The starting design was a 72-residue minibinder that lay with its first and third helices against a surface-adhesin E family protein from the Acinetobacter calcoaceticus/baumannii complex. No experiment stands behind the structures or binding outcomes described here; all are predictions.

The target sequence was: MNMKFKLLFLLTLTIFINQSIFANMKVLMHSDEKQDTHVLKNTITQVKSNIKRYWLETRYKEDVEYQNTIVYKKGQYTKELYESNCQQNTYKNLVRIVYNEDNTVQDSFTRTDKEIVVKHVVPESNGEEVQNYVCKN

The starting binder sequence was: MTKEELIEYLKVLLREALKRVLGDSVSEEEIDEAVEEFSKKLEELDDDGDFSDAEEDLIVRAFVLQWKRARQ

In silico complex, binder last:
Amino acid sequence: MNMKFKLLFLLTLTIFINQSIFANMKVLMHSDEKQDTHVLKNTITQVKSNIKRYWLETRYKEDVEYQNTIVYKKGQYTKELYESNCQQNTYKNLVRIVYNEDNTVQDSFTRTDKEIVVKHVVPESNGEEVQNYVCKN
Amino acid sequence: MTKEELIEYLKVLLREALKRVLGDSVSEEEIDEAVEEFSKKLEELDDDGDFSDAEEDLIVRAFVLQWKRARQ
């Protein structure tokens, strides 16, 4: 194996490693027949002692209905900004953005103080899995 | 959270969602009517008001879409 081939191999390996790092930016938290939810790992920040802020992304794999109304269409996704209190085991939703499959924004909601509710993590829920992950990282 | 507290919270979310989705095309009187209709439907549920965050979102968003369709 000559020097030019060894250098090309090393350059390709470096590119591949970098692509793998970017591919791990989303961590799967929940998956079922209707939806996948990921934590956007690179968005986890500590805003205060014991307080983490992070984005979740939920992608809908089929239409989601409530009371005979399609609320989300297959291919739509949401991004939500949360804050979690890792000491009190609580969380709150700050922002919800609904995207169409073509990446255009359908709706965007930034919660006011009156719209924000602090909720306690429910044991054995999908929310507990998210809370445990973000509070470790 | 009691059922009564949850209903009041969801009414706040509905009011804000109607304003953001429909903007100036909806009057305060129309919003008040929508919120009252929503409240009646929630009171009729046999549920004890223990909804997940996902269910709360679905409930409010479904009503906005239904109401928007009915007014078109």
């Amino acid at each position: 194996m000559n020097m030019k081939f060894k250098l090309l191999f090393l350059l390709t390996l470096t590119i591949f490693i970098n692509q793998s790092i970017f591919a791990n930016m989303k961590v799967l938290m929940h998956s079922d027949e209707k939806q996948d939810t990921h934590v956007l790992k690179n968005t986890i920040t500590q805003v205060k002692s014991n307080i983490k802020r992070y984005w979740l992304e939920t992608r809908y794999k089929e239409d989601v209905e409530y009371q005979n109304t399609i609320v989300y269409k297959k291919g739509q996704y949401t991004k939500e900004l949360y804050e979690s209190n890792c000491q009190q085991n609580t969380y709150k939703n700050l922002v919800r953005i609904v995207y169409n499959e073509d990446n255009t924004v359908q709706d965007s909601f930034t919660r006011t103080d009156k719209e924000i509710v602090v909720k306690h993590v429910v044991p054995e829920s999908n929310g507990e899995e998210v809370q445990n992950y973000v509070c470790k990282n | 959270m009691t059922k009564e507290e949850l209903i009041e919270y969801l009414k706040v979310l509905l009011r804000e969602a109607l304003k953001r989705v429909l903007g100036d095309s909806v009057s305060e009187e129309e919003i008040d009517e929508a919120v009252e209709e929503f409240s009646k439907k929630l009171e009729e549920l046999d549920d004890d008001g223990d909804f997940s965050d996902a269910e709360e979102d679905l409930i409010v968003r479904a009503f906005v879409l239904q109401w928007k369709r009915a007014r078109q």

Helix 3 of the binder ran across the target's strands, meeting K119 and R96 of the target near one end and its V64, Y66, T69 and V71 further along. Helix 1 rested beside target F109, E115 and V117. Each mutant was made from, and compared with, the best design so far, called the parent sequence. All swaps were in the binder.

Under Y9→F/E56→Q, the interface was predicted to become weaker. On helix 1, phenylalanine still lay against target V117 but lacked the hydroxyl that had hydrogen-bonded to the backbone of target E115. On helix 3, glutamine reduced a salt bridge with target K119 to a hydrogen bond. Either loss could have been responsible.

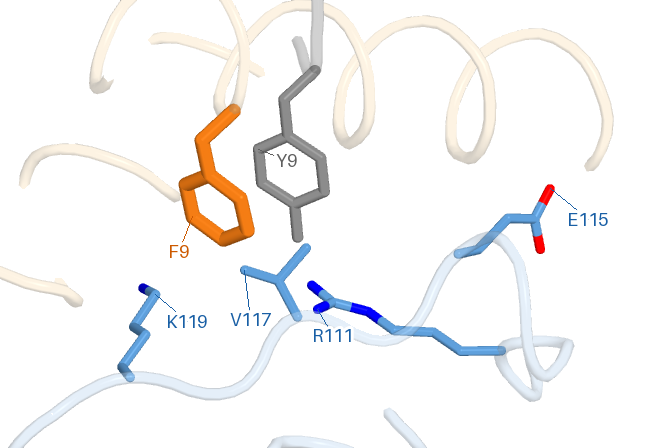
Y9→F beside target R111, E115, V117 and K119, with the old side chain in gray, the new one in orange and target residues in blue. These views use one predicted model apiece and draw its polar contacts as dashes; a bond that most other predictions lack is treated as absent in the text.

For Y9→D, the model expected binding to fall. Aspartate also touched target V117 without bonding to the backbone of target E115. A short carboxylate has neither the reach nor the hydrogen-bond donor of tyrosine, and its charge was probably unwelcome near a glutamate.

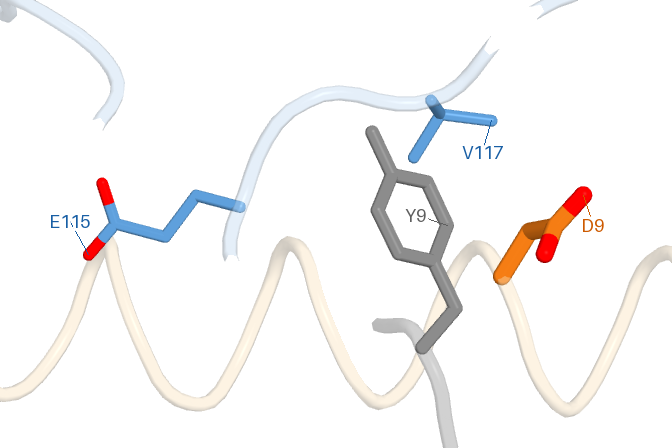
Y9→D with target E115 and V117.

What Q66→H did to predicted binding was weaken it. The glutamine, late in helix 3, had hydrogen-bonded to target T69 and the backbone of target Q67, whereas histidine only grazed T69. A rigid ring presumably could not place its polar atoms as the flexible amide had. Binder D53 also lost its packing against target Y91.

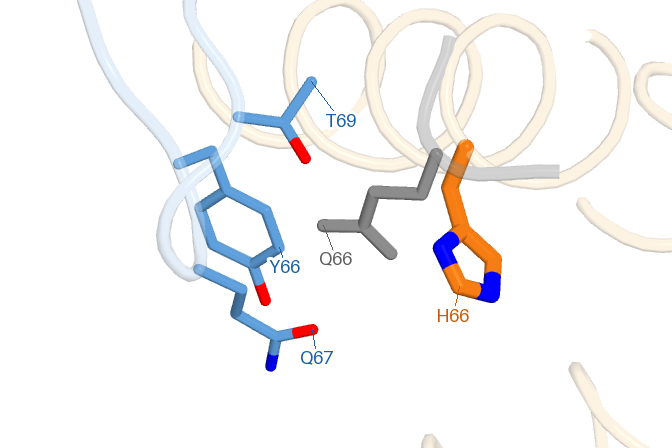
Q66→H with target Y66, Q67 and T69.

Under L58→E, the modelled interface became stronger, and this mutant became the parent sequence. The helix 3 leucine had sat among target V64, Y66, V71 and Y72. Glutamate kept only the valines, while binder V12 gained contact with target K114. These contacts do not readily explain why a charge was favored on so hydrophobic a patch, although leucine may have fitted it imperfectly.

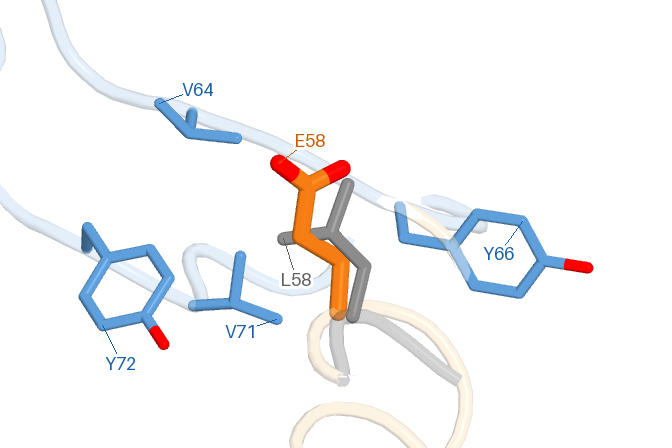
L58→E with target V64, Y66, V71 and Y72.

For L65→Q, binding was expected to drop. Both side chains leaned on target T69 from helix 3, so the contacts gave no clear cause. The amide may have paid a price for shedding water without finding a hydrogen-bond partner in return.

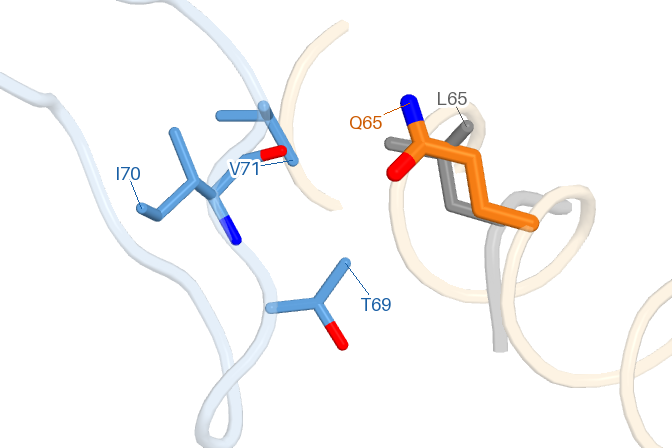
L65→Q with target T69, I70 and V71.

The computed effect of R61→Y was to weaken binding greatly. From the middle of helix 3, arginine had lain across target V71 and Y72, hydrogen-bonded to target Q106 and the V71 backbone, and formed a salt bridge with target D107. Tyrosine packed more widely, reaching target V98 and F109, and hydrogen-bonded to Q106 and D107, but the salt bridge and backbone bond were gone. Extra packing apparently could not replace a well-placed positive charge.

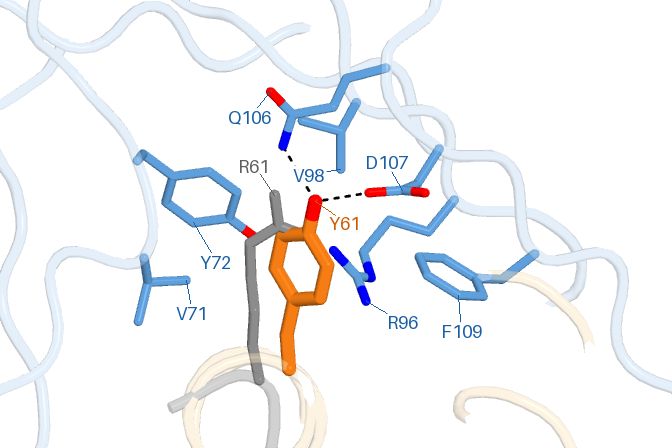
R61→Y with target V71, Y72, V98, Q106, D107 and F109.

Under E16→I, the interface was predicted to become much weaker. This helix 1 glutamate had sat close to the like charge of target E115, and isoleucine removed that apparent conflict while adding contact with target F109. However, binder Y9 lost its backbone bond to E115, binder L13 left the same residue, and binder V12 left target K114. The glutamate may therefore have helped to seat the whole helix.

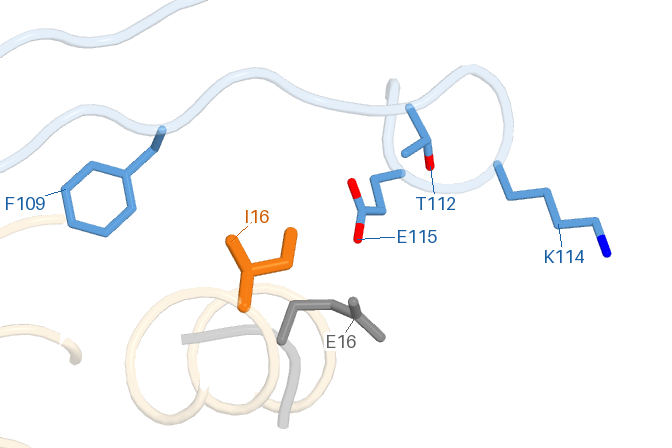
E16→I with target F109, T112, K114 and E115.

For L13→E/I59→F, the model expected binding to fall steeply. Locally both swaps looked useful: position 13 on helix 1 traded packing against target E115 for a salt bridge with target R111, and the helix 3 phenylalanine reached target Q67 as well as Y66. Yet the Y9 and R20 side chains of the binder lost their polar links to E115, and its V12 parted from target K114. A disturbed helix 1 is a plausible cause, though neither swap was tested alone.

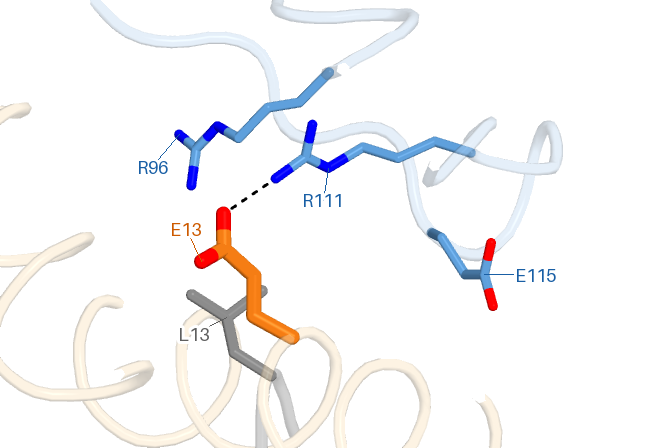
L13→E with target R96, R111 and E115.

What R20→F/D53→W did to predicted binding was weaken it severely. On helix 1, R20 had touched target F109 and paired with target E115, while D53, early in helix 3, had hydrogen-bonded to target Y91 and paired with target K119. The mutant could not be placed reliably on the target, so its contacts are unknown, but neither bulky aromatic could have maintained a salt bridge.

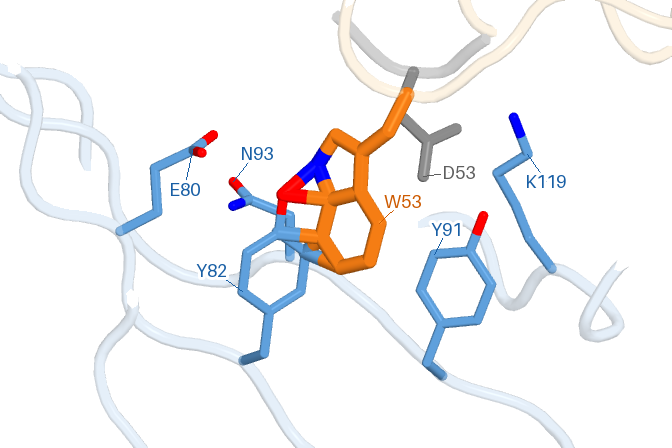
D53→W with target E80, Y82, Y91, N93 and K119.

Under E58→I, the computed interface grew stronger, and the swap was carried into the parent sequence. Isoleucine held target V64 and V71 and recovered target Y66 and Y72, while binder D53 gained a hydrogen bond to target Y82. Leucine had touched the same patch yet fared worse than glutamate, so hydrophobicity alone cannot explain the order. The β-branched shape of isoleucine may simply have fitted better.

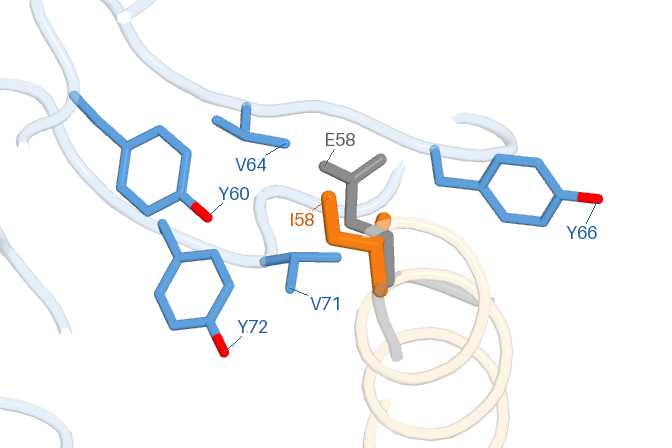
E58→I with target Y60, V64, Y66, V71 and Y72.

For Q66→R, binding was predicted to decline. Like histidine before it, arginine hardly reached target T69 and gave up the hydrogen bonds to that residue and to the backbone of target Q67. Among other shifts, binder R20 lost its salt bridge with target E115. Together, the replacements suggested that this site suited the length and neutral amide of glutamine.

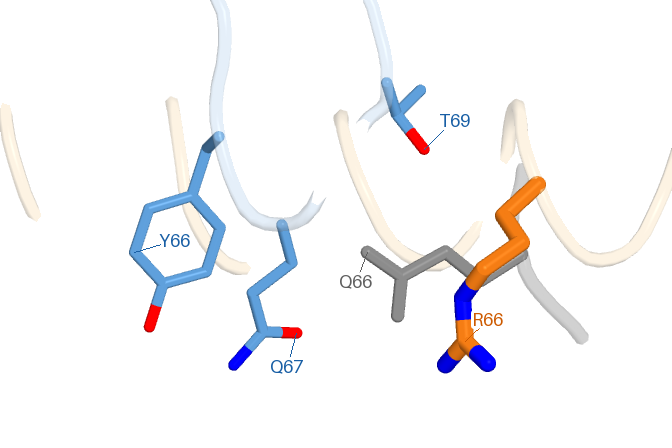
Q66→R with target Y66, Q67 and T69.

The modelled effect of F51→E was to weaken binding. The phenylalanine, in the loop before helix 3, had only brushed target K119, and glutamate made no lasting contact. The losses appeared elsewhere, between binder V12 and target K114, binder R20 and target E115, and binder D53 and target Y82. The ring may have been supporting the binder's own structure.

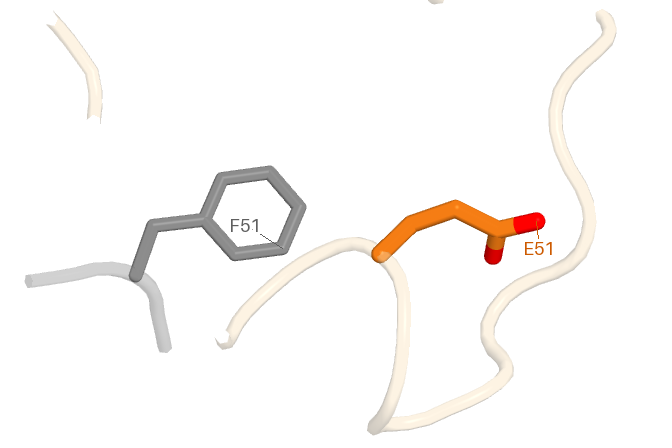
F51→E, with the old binder laid onto the new pose and no target residue near enough to draw.

Under L13→F/L45→F, the predicted interface became far weaker. Position 13 moved from target E115 to target R111, while loop position 45 remained at the fringe of target Y66. Despite some gains elsewhere, binder Y9 lost its hold on E115 and binder V12 lost target K114. The resemblance to the earlier mutant containing L13→E pointed toward position 13, without excluding an effect of L45→F.

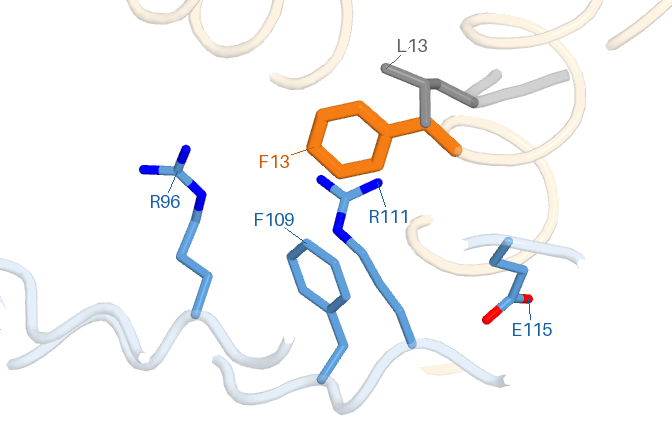
L13→F with target R96, F109, R111 and E115.

For L13→I/A62→E, the model expected a large fall in binding. No dependable arrangement of the complex emerged, so only the old contacts can be interpreted. The small A62 on helix 3 had fitted against target Y66 and T69, where a larger, charged side chain may have lacked room. Changing L13, which had rested on target E115, could also have contributed.

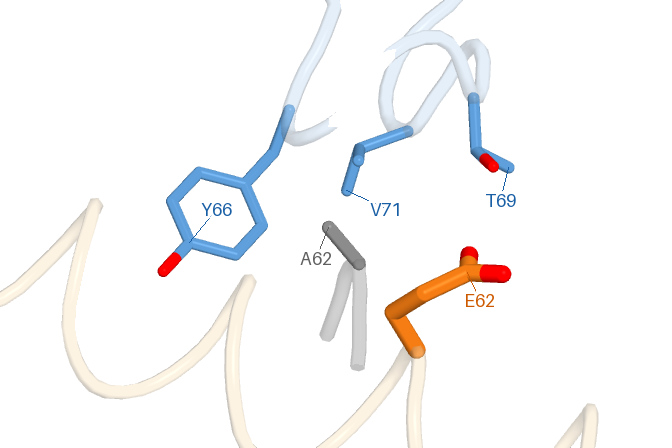
A62→E with target Y66, T69 and V71.

What K3→R/D53→P did to predicted binding was strengthen it, and both swaps entered the parent sequence. Position 3, on helix 1, had no stable target contact before or after. Proline gave up aspartate's hydrogen bond to target Y82 and salt bridge with target K119, but nestled among target Y82, Y91, N93 and K119. The binder backbone also gained hydrogen bonds, from P53 to target R96 and from F51 to target K119. Proline suits both the start of a helix and an aromatic surface, making it the likelier contributor, although the swaps were never separated.

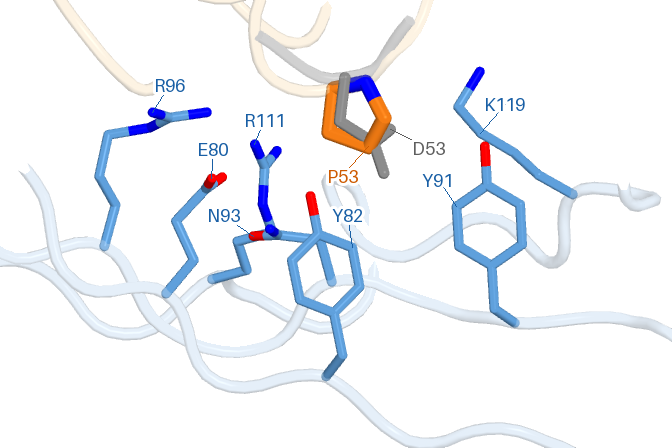
D53→P with target Y82, Y91, N93, R96 and K119.

Under Y9→F/A54→Q, the interface was predicted to be neither stronger nor weaker, and the parent sequence was retained. Phenylalanine kept its packing against target E115 and V117 but again lost the backbone bond. On helix 3, where alanine had only skimmed target R96, glutamine hydrogen-bonded to target E80. The gain may have offset the loss, or both may have mattered little.

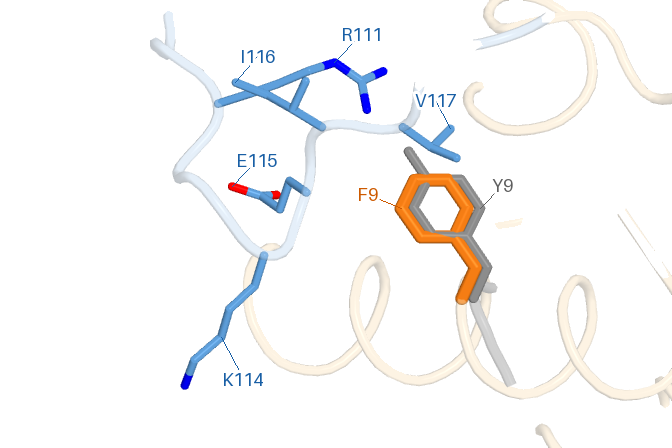
Y9→F with target R111, K114, E115, I116 and V117.

For A54→Q/L65→K, the model expected binding to hold, and neither swap was kept. This time Q54 made only glancing contact with target T58 and R96, so its bond to target E80 was not a consistent feature. Lysine preserved the packing against target T69 and hydrogen-bonded to the backbone of target I70 and V71, while binder R61 exchanged its hydrogen bond to target Q106 for one to target Y72. Backbone partners, which Q65 had lacked, may have made a polar residue tolerable here.

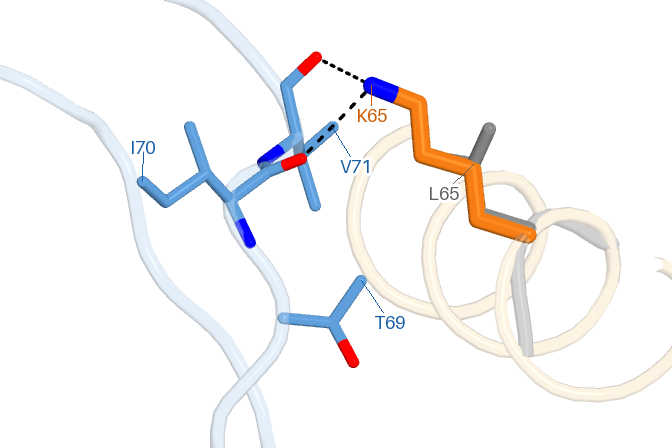
L65→K with target T69, I70 and V71.

The best design overall differed from the start by K3→R/D53→P/L58→I, with position 58 having passed through glutamate. It was predicted to bind far better than the starting design, and its interface was modelled with confidence.

Its sequence was: MTREELIEYLKVLLREALKRVLGDSVSEEEIDEAVEEFSKKLEELDDDGDFSPAEEDIIVRAFVLQWKRARQ

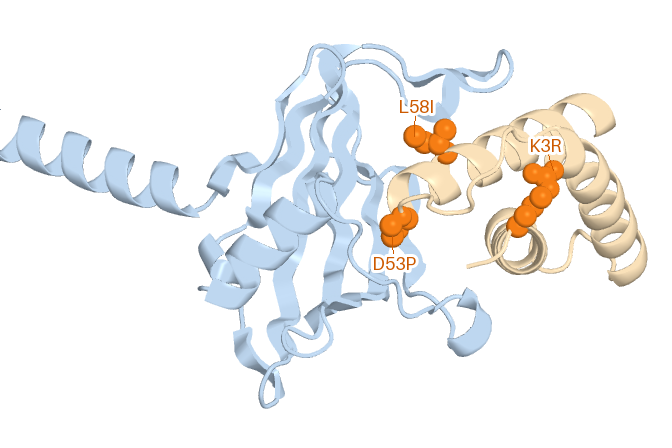
The final complex, with the target in pale blue, the binder in pale orange and side chains that differ from the start as orange spheres.

Against this target, the predictions favored a helix 3 that combined compact nonpolar side chains with well-matched polar ones. The preferred packing came from proline at 53 against target Y82 and Y91, isoleucine at 58 among target V64, Y66, V71 and Y72, and I59 and a small A62 beside target Y66. Arginine at 61 was favored opposite target D107, as was glutamine at 66 opposite target Q67 and T69. Binder E56 and D57 supplied acidic partners for target K119 and R96, although neither was varied alone. Position 65 did better with leucine than with glutamine, and accepted lysine alongside A54→Q.

On helix 1, the predictions favored keeping Y9, V12, L13, E16 and R20 around target F109, K114, E115 and V117, and they favored an aromatic residue at loop position 51 despite its slight contact. They argued against acids at 9 and 51, against trading the charges at 16 and 61 for more packing, and against histidine or arginine at 66. Less certainly, because the swaps came in pairs, they also discouraged replacing L13, placing bulky aromatics at 20 and 53, or putting a large charged residue at 62.